The target is an SMI1/KNR4 family protein from Vibrionaceae.

Target sequence (residues named without a prefix): MNISNKAADSLRMVWLYPNSALNKKIDVSLYKELSEEIPDDILQITEIIPEKDLEKVHNAFSPYMDNSDITPFLVNYGNVVTCIGIGEHNDGFIYCYDADFGCFLLEQNIEFFLYKLVDV

Starting antibody Fv (heavy chain H: and light chain L:, each numbered sequentially): VH: EVQLVESGGGLVQPGGSLKLSCAASGFTIEGLSMNWVRQAPGKGLEWVARIWIFLGRADTYYADSVKDRFTISRDDSKNTAYLQMNNLKTEDTAVYYCARLNFNKNSNEEYWGQGTLVTVSS VL: QTVVTQEPSLTVSPGGTVTLTCGSSTGAVTTKHKPNWVQQKPGQAPRGLIGSISIRLSGTPARFSGSLLGGKAALTLSGVQPEDEAEYYCLLALSTIFVFGGGTKLTVL

Folding the sequences together gives this model.
């Protein structure tokens, strides 16, 4: 898997500073489509996918995605993963993916995403 | 052609165990959420359990009526989901269906198996 | 314990229009509940009919439509046919679990 410069820098930030994401939750109310489409209000980040697992995770995940170039890098409660854009058109974009309810763009960069996370 | 085929039902005494299988064909279950739904004789549908597995990390959820007695699982190499049922009670008597339910507004596909009968009786 | 409530039975004449409803004991049914509708004919496995409030699943006739109405999920059949005689279940997503309603027996007379 070939990760673009912006996505690579974003992933490195989270791996170096895991407390910026781990055990925080996505504030669903900030994202109209997400709040309307996902039943669970608790989207706490429970795990950070390590670098060594990224290619395996991407390969297992990609057959079930639309034409979007995204890969999971965080695991959430409730069949949810947080994904990062790795294509030219969406480099560094942050998505929420729910296996039952679909895929939702949240932010265009990791910094806005992390800033908007809330403490549990 | 998409198919879900349940098996492993039968007659069992109270306190006994059974393991149900749901073999999928025409699609790959990896990355998808799979469900078990049951229907007692003459009664309505009851959702039982769902599973999503991602790189060996399973998210599983259960109805309160079966929690701590039933375990949902799957084997990706066999494209098959399972329901291990322990400490069975007479009220667990039902036809058990596996299903790929559809809550995604961008999809119009939902799949159900034909069911397998579990009878819990002395 | 959330209870999902449907009319136990309804009767409609062929060619008529009927609306089935699905309510929740904890409040109004919203988009977050993602109401689904499932049809089951006697002696048959269930079949998905409507997903995600209003999406007709593959093979669902156009006479079936789903909506949110007055704080409930609604399934409307317009131009009912004799083969629509069946039991209809709604299914709500409640956070991480799913709950079926008790089902509505539709009789076509």
């Amino acid at each position: 898997m070939n990760i673009s410069n912006k996505a690579a820098d974003s992933l490195r930030m989270v791996w170096l500073y895991p407390n910026s994401a781990l055990n925080k939750k996505i504030d669903v109310s900030l994202y109209k489509e997400l709040s309307e489409e996902i039943p669970d209000d608790i989207l706490q980040i429970t795990e950070i996918i390590p670098e060594k697992d990224l290619e395996k995770v991407h390969n297992a995940f990609s057959p079930y995605m639309d034409n979007s170039d995204i890969t999971p890098f965080l695991v959430n409660y409730g069949n949810v993963v947080t994904c990062i854009g790795i294509g030219e058109h969406n480099d560094g974009f942050i998505y929420c993916y729910d296996a039952d309810f679909g895929c939702f763009l949240l932010e265009q960069n990791i910094e806005f995403f992390l800033y908007k996370l809330v403490d549990v | 052609e998409v198919q879900l085929v349940e098996s492993g039902g039968g007659l069992v005494q109270p306190g006994g165990s059974l393991k149900l299988s749901c073999a999928a064909s025409g699609f790959t279950i990896e990355g998808l959420s799979m469900n078990w739904v049951r229907q007692a004789p003459g009664k309505g549908l009851e959702w039982v359990a769902r599973i999503w597995i991602f790189l060996g990390r399973a998210d599983t959820y259960y109805a309160d009526s079966v929690k701590d007695r039933f375990t949902i699982s799957r084997d990706d190499s066999k494209n098959t989901a399972y329901l291990q049922m322990n400490n069975l009670k007479t009220e667990d008597t039902a036809v058990y269906y596996c299903a790929r339910l559809n809550f995604n507004k961008n999809s119009n596909e939902e799949y159900w198996g034909q069911g397998t009968l579990v009878t819990v009786s002395s | 314990q959330t209870v999902v409530t449907q009319e136990p039975s309804l009767t409609v004449s062929p060619g008529g229009t009927v609306t089935l409803t699905c309510g929740s004991s904890t409040g109004a049914v919203t988009t977050k509940h993602k109401p689904n509708w499932v049809q089951q004919k006697p002696g048959q496995a269930p079949r998905g009919l409507i997903g995600s409030i209003s999406i007709r699943l593959s093979g669902t006739p156009a006479r079936f439509s789903g909506s949110l109405l007055g704080g409930k999920a609604a399934l409307t059949l317009s131009g009912v046919q004799p083969e629509d005689e069946a039991e209809y279940y709604c299914l709500l997503a409640l956070s991480t679990i799913f709950v079926f309603g008790g089902g509505t027996k539709l009789t076509v007379l």

All structures and binding effects described here are computed predictions, not measurements.

The first design carries L:K32L in CDR-L1. The original lysine forms a salt bridge with D41, hydrogen bonds to the backbone of S35 and I38, and rests against P39. In the prediction, L:K32L appears to impair binding to the target. The complex cannot be modelled reliably, so the leucine's contacts are unknown. Losing a positive charge beside an acidic loop is a plausible cause, and the starting design is kept.

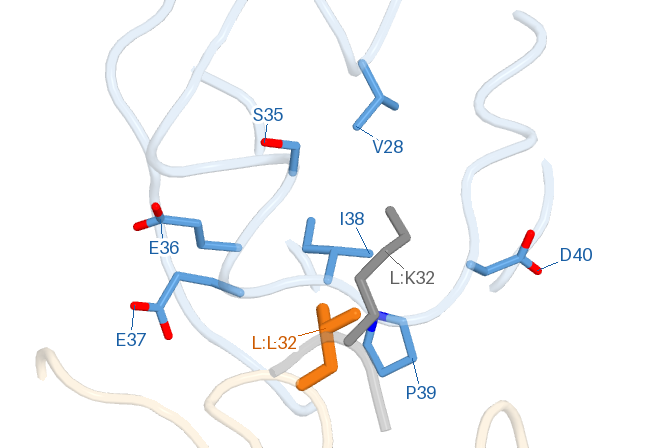
L:K32L, with the old side chain in gray, the new one in orange, and target residues including S35, I38 and P39 in blue. Throughout, dashed lines are the polar contacts of just the one model drawn; the text goes by what most predictions agree on, which may be fewer bonds.

The next design combines H:E30K/H:N104K. The glutamate in CDR-H1 touches A60, while the asparagine in CDR-H3 lies against F101 and shares a backbone hydrogen bond with D100. In a word, predicted binding is better. H:K30 now meets Y64, and H:K104 hydrogen bonds to the A99 backbone while lying along D100, F101 and G102. H:T28 and H:L32 let go of Y64, and H:L55 of K56. Added positive charge may suit this acidic target, though neither substitution can be credited alone. Both are carried forward.

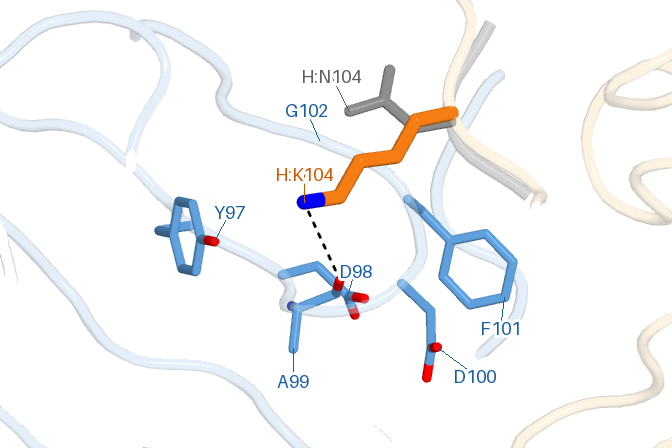
H:N104K beside target residues Y97 through G102.

H:S33T/L:K34R alters a CDR-H1 serine that hydrogen bonds to D100 and a CDR-L1 lysine that pairs with E37 and touches F101. The predicted result is likely a better binder than the best design so far. The threonine keeps the hydrogen bond and fits more closely against D100. The arginine retains the lysine's partners and adds hydrogen bonds to their backbones. Elsewhere, H:K104 gains a hydrogen bond to Y97, while L:K32 loses those to S35 and I38. Either substitution could help by building on an existing polar contact, and both are kept.

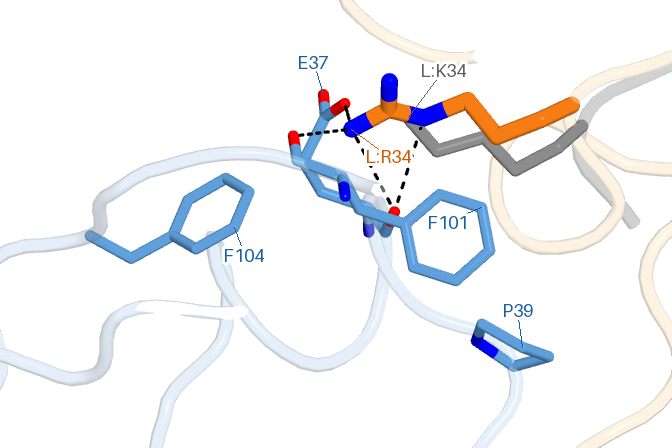
L:K34R with target residues E37, P39, F101 and F104.

H:K30P/H:F103S replaces the lysine lying against Y64 and a CDR-H3 phenylalanine that meets F101. When introduced into this binder, the pair is predicted to impair binding severely. The proline only grazes A60 and Y64, while the serine contacts D100 and F101 and hydrogen bonds to the D100 backbone. Lost aromatic packing, a loop constrained by proline, or both may be responsible. Neither substitution is retained.

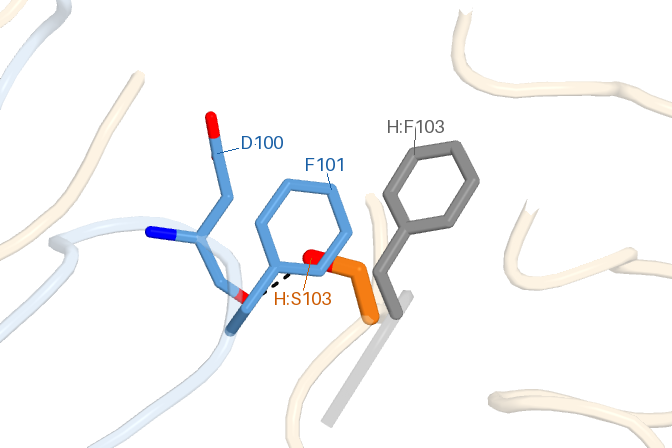
H:F103S with target residues D100 and F101.

L:T96G removes a CDR-L3 side chain that sits against Y77. This substitution appears to improve predicted binding. The glycine itself scarcely reaches D40, but its neighbor L:S95 now settles against that residue, and H:D59 gains contact with G78. The benefit may be indirect, with a smaller, more flexible residue letting other positions fit more closely. This becomes the best design so far.

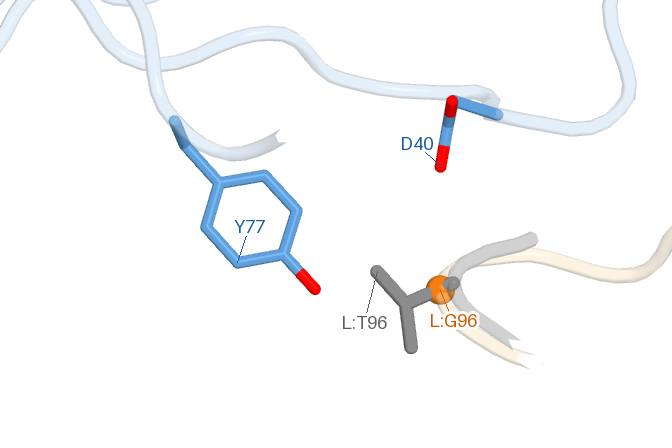
L:T96G with target residues D40 and Y77.

H:R57W exchanges the CDR-H2 arginine that forms a salt bridge with E47. The one-word summary of the prediction is worse. Tryptophan lies against E47 and V75 but cannot offset the glutamate's charge, and the new nonpolar contact probably fails to repay the lost ion pair. The arginine stays.

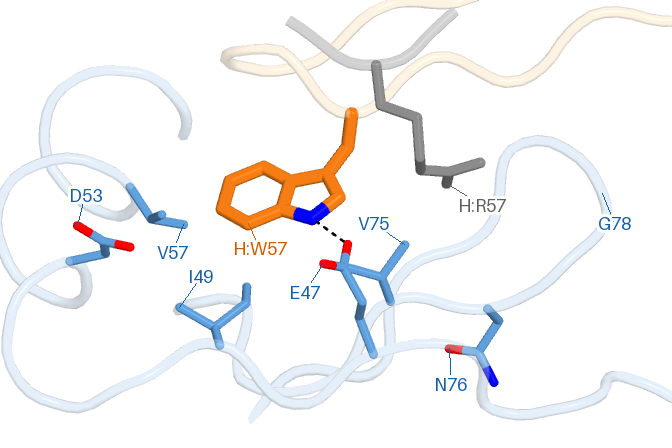
H:R57W among target residues including E47, I49 and V75.

H:F54V shortens a CDR-H2 side chain that spans a hydrophobic patch formed by I49, V57, F61, P72, V75 and V81. As modelled, this binder is likely on par with the best design so far. Valine reaches only F61 and V75, while H:T28 gains contact with Y64 and H:K30 with A60. Partial coverage of the patch may be enough, or the CDR-H1 contacts may compensate. With no clear gain, phenylalanine remains.

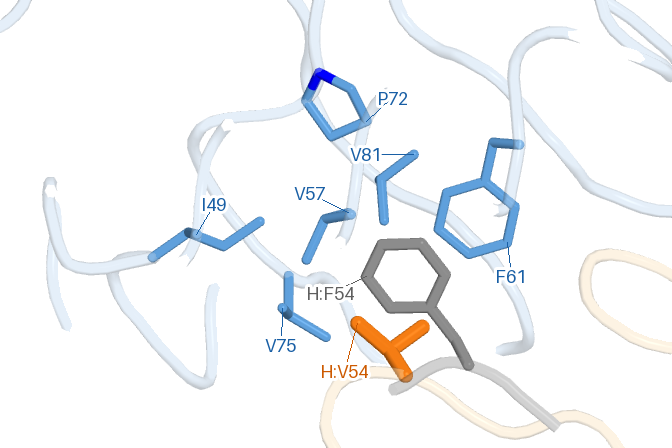
H:F54V with target residues I49, V57, F61, P72, V75 and V81.

H:T33L/H:F103K changes the threonine that hydrogen bonds to D100 and the phenylalanine beside F101. Introduced together, these substitutions greatly weaken predicted binding. Leucine touches A99 and D100 but has no hydroxyl to offer, and lysine still meets F101 but without an aromatic ring. H:D59 also loses its hydrogen bond to the N79 backbone. Either substitution could account for the decline, and both are dropped.

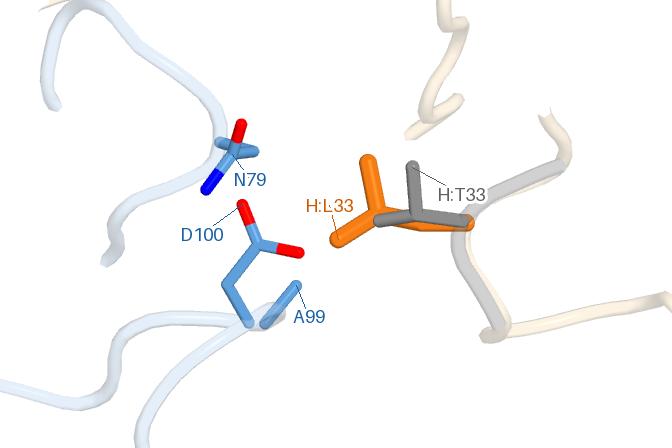
H:T33L with target residues N79, A99 and D100.

In L:K32I/L:A93V, the outgoing lysine pairs with D41, touches I38 and P39, and shares a backbone hydrogen bond with E36. The alanine, in CDR-L3, sits against F101. The pair appears to impair computed binding by a wide margin. Isoleucine contacts E36 and I38 without the salt bridge, valine contacts P39 and F101, and L:S95 loses its hydrogen bond to D40. A need for positive charge at L:32 would agree with L:K32L, although crowding by the valine may contribute. The best design so far is unchanged.

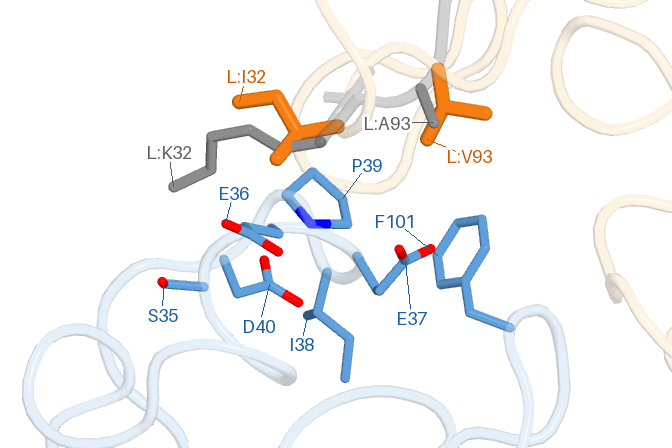
L:K32I/L:A93V with target residues S35 through D40 and F101.

H:T33Y/H:W52N replaces the threonine at D100 and a CDR-H2 tryptophan that covers N79, V81 and A99. Put briefly, the predicted outcome is far worse. Tyrosine leans on N79 and D100 without the hydrogen bond, and asparagine only brushes A99. Nearby, H:F54 comes away from I49, V57 and P72. Adding bulk at one position while removing it at the other probably spoils the local fit, so neither change is kept.

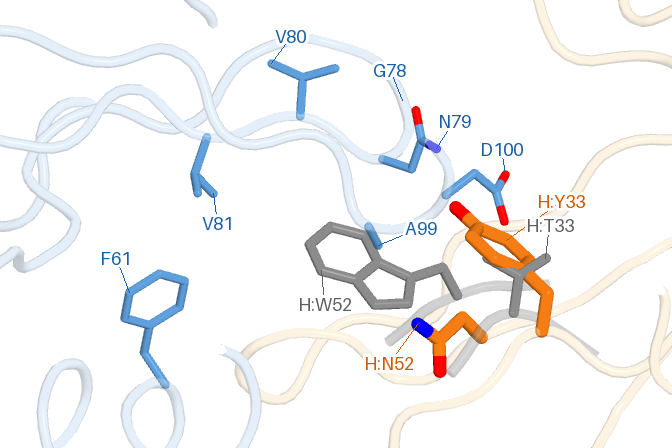
H:T33Y/H:W52N with target residues including N79, V81, A99 and D100.

H:T33L/L:A93S again varies the threonine bonded to D100, now along with the alanine next to F101. The model suggests a much poorer binder than the best design so far. Leucine touches A99 and D100, and serine maintains contact with F101. Each design lacking a small hydroxyl-bearing residue at H:33 has lost that position's hydrogen bond and fared badly. This suggests that the bond matters, though a second substitution always accompanies its loss. The pair is set aside.

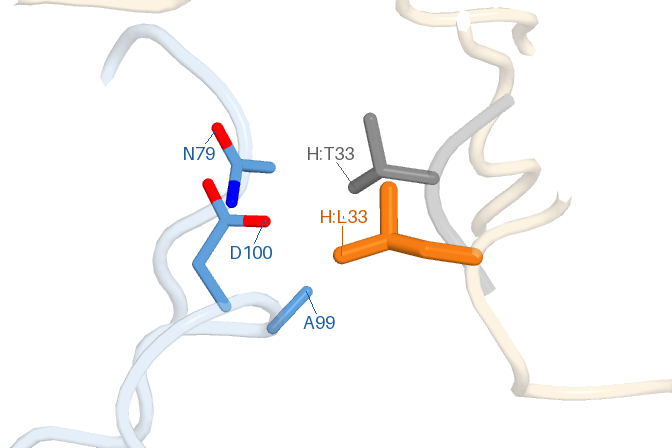
H:T33L beside target residues N79, A99 and D100.

L:R34K restores the starting lysine in place of an arginine that forms a salt bridge with E37 and hydrogen bonds to the backbone of E37 and F101. When made in this binder, the substitution has no clear effect on predicted binding. Lysine gives up the hydrogen bond to F101 but preserves the arginine's other contacts, so either positive residue seems adequate. This hints that H:S33T mattered more in the earlier pair, although the background now differs. Arginine is retained.

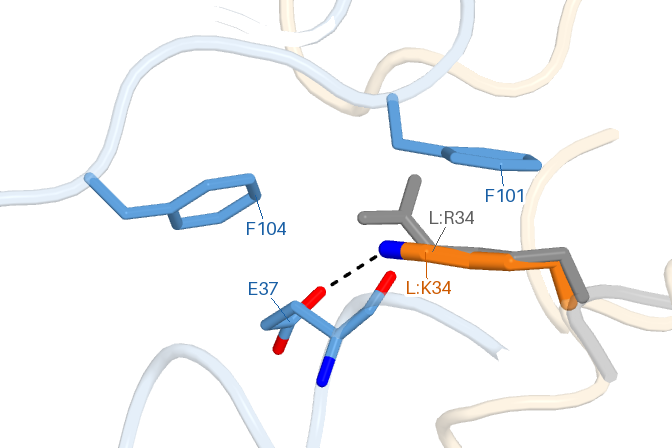
L:R34K with target residues E37, F101 and F104.

H:F54S puts a small polar residue in place of the ring covering the patch around F61 and V75. It appears to weaken modelled binding. Serine makes no lasting contact with the target, although H:W52 now reaches V80 and Y97, and H:L55 reaches V75. Since valine is tolerated here, the position probably needs some hydrophobic contact more than it needs a ring. The design is not carried forward.

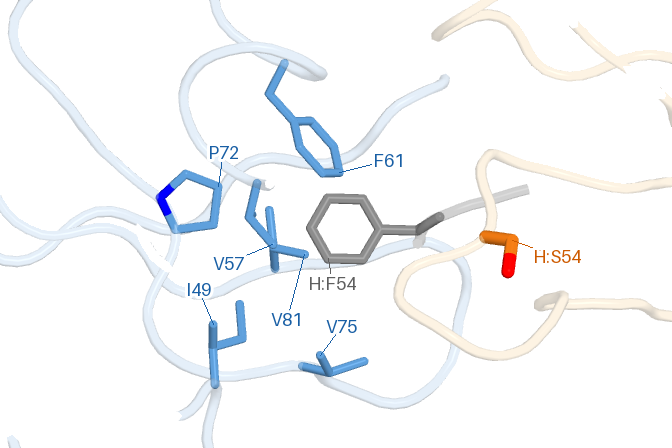
H:F54S with target residues including V57, F61 and V75.

H:F54L/L:S95Y changes the same phenylalanine on the hydrophobic patch and the CDR-L3 serine that hydrogen bonds to D40. In short, predicted binding is much worse. Leucine holds on to V57, F61 and V75, while tyrosine touches D40 without a hydrogen bond. The tolerance for valine at H:54 makes L:S95Y the likelier cause, but it is not tested alone. Both positions stay as they were.

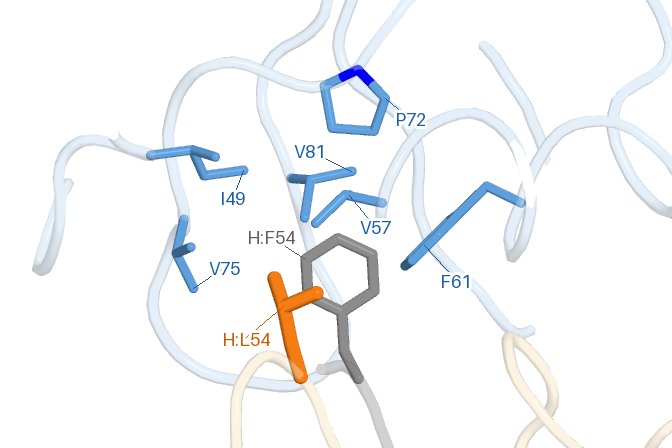
H:F54L with target residues including V57, F61 and V75.

H:I53N/H:F54V alters adjacent CDR-H2 residues, an isoleucine with no persistent target contact and the phenylalanine on the patch. The expected binding is about equal to that of the best design so far. Asparagine just skims F61, and valine again meets F61 and V75 as CDR-H1 gains contacts with A60 and Y64. The resemblance to H:F54V alone suggests that H:53 contributes little to the interface. The pair is not adopted.

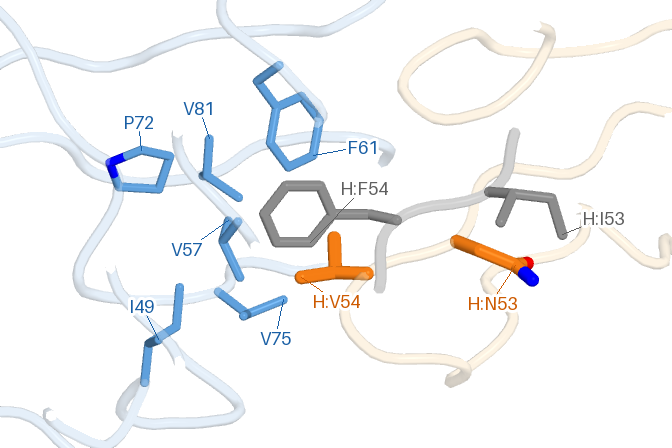
H:I53N/H:F54V with target residues including F61, V75 and V81.

H:W52N/L:A93L replaces the tryptophan over N79, V81 and A99 and the alanine against F101. Placed in this binder, the pair is predicted to impair binding sharply. No dependable arrangement of the complex emerges, so contacts cannot explain the result. Loss of the broad tryptophan surface and crowding at L:93 are both possible, and neither substitution is kept.

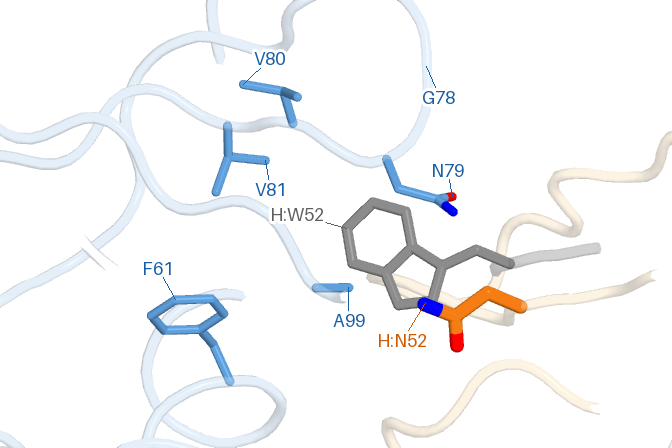
H:W52N with target residues including N79, V81 and A99.

The best design overall carries H:E30K/H:S33T/H:N104K/L:K34R/L:T96G. It is predicted to bind far better than the starting design, and its interface is modelled with confidence.

Final sequence: VH: EVQLVESGGGLVQPGGSLKLSCAASGFTIKGLTMNWVRQAPGKGLEWVARIWIFLGRADTYYADSVKDRFTISRDDSKNTAYLQMNNLKTEDTAVYYCARLNFKKNSNEEYWGQGTLVTVSS VL: QTVVTQEPSLTVSPGGTVTLTCGSSTGAVTTKHRPNWVQQKPGQAPRGLIGSISIRLSGTPARFSGSLLGGKAALTLSGVQPEDEAEYYCLLALSGIFVFGGGTKLTVL

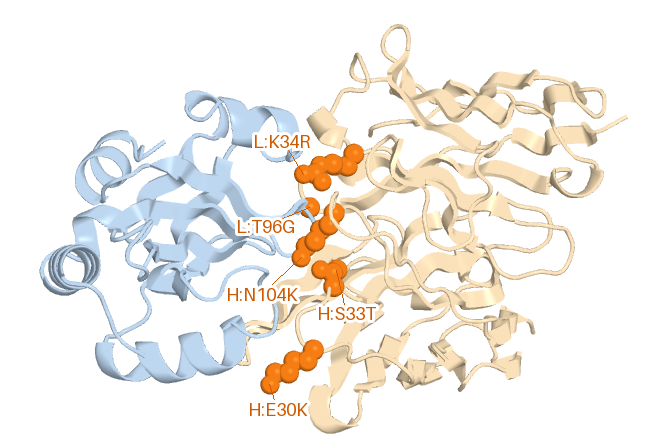
The whole final complex, with the target in pale blue, the binder in pale orange, and side chains that differ from the start as orange spheres.

Against this target, the predictions favor a binder that meets acidic residues with positive charges and small hydrogen bond donors. H:R50, H:T33 and H:K104 gather around D100, L:R34 and H:K105 pair with E37, L:K32 with D41, and H:R57 with E47, while L:S95 hydrogen bonds to D40. Lysine and arginine serve about equally at L:34. Hydrophobic replacements at L:32 and H:57 are best avoided, since a single one at either position lowers predicted binding.

The predictions also favor hydrophobic cover for the patch around F61 and V75, where H:54 accepts phenylalanine or valine but does worse with serine, and they prefer glycine to threonine at L:96. Evidence from paired substitutions is less direct, but it supports keeping the aromatic H:W52 over V81 and A99, H:F103 and the small L:A93 against F101, and compact hydroxyl-bearing side chains rather than bulky ones at H:33 and L:95.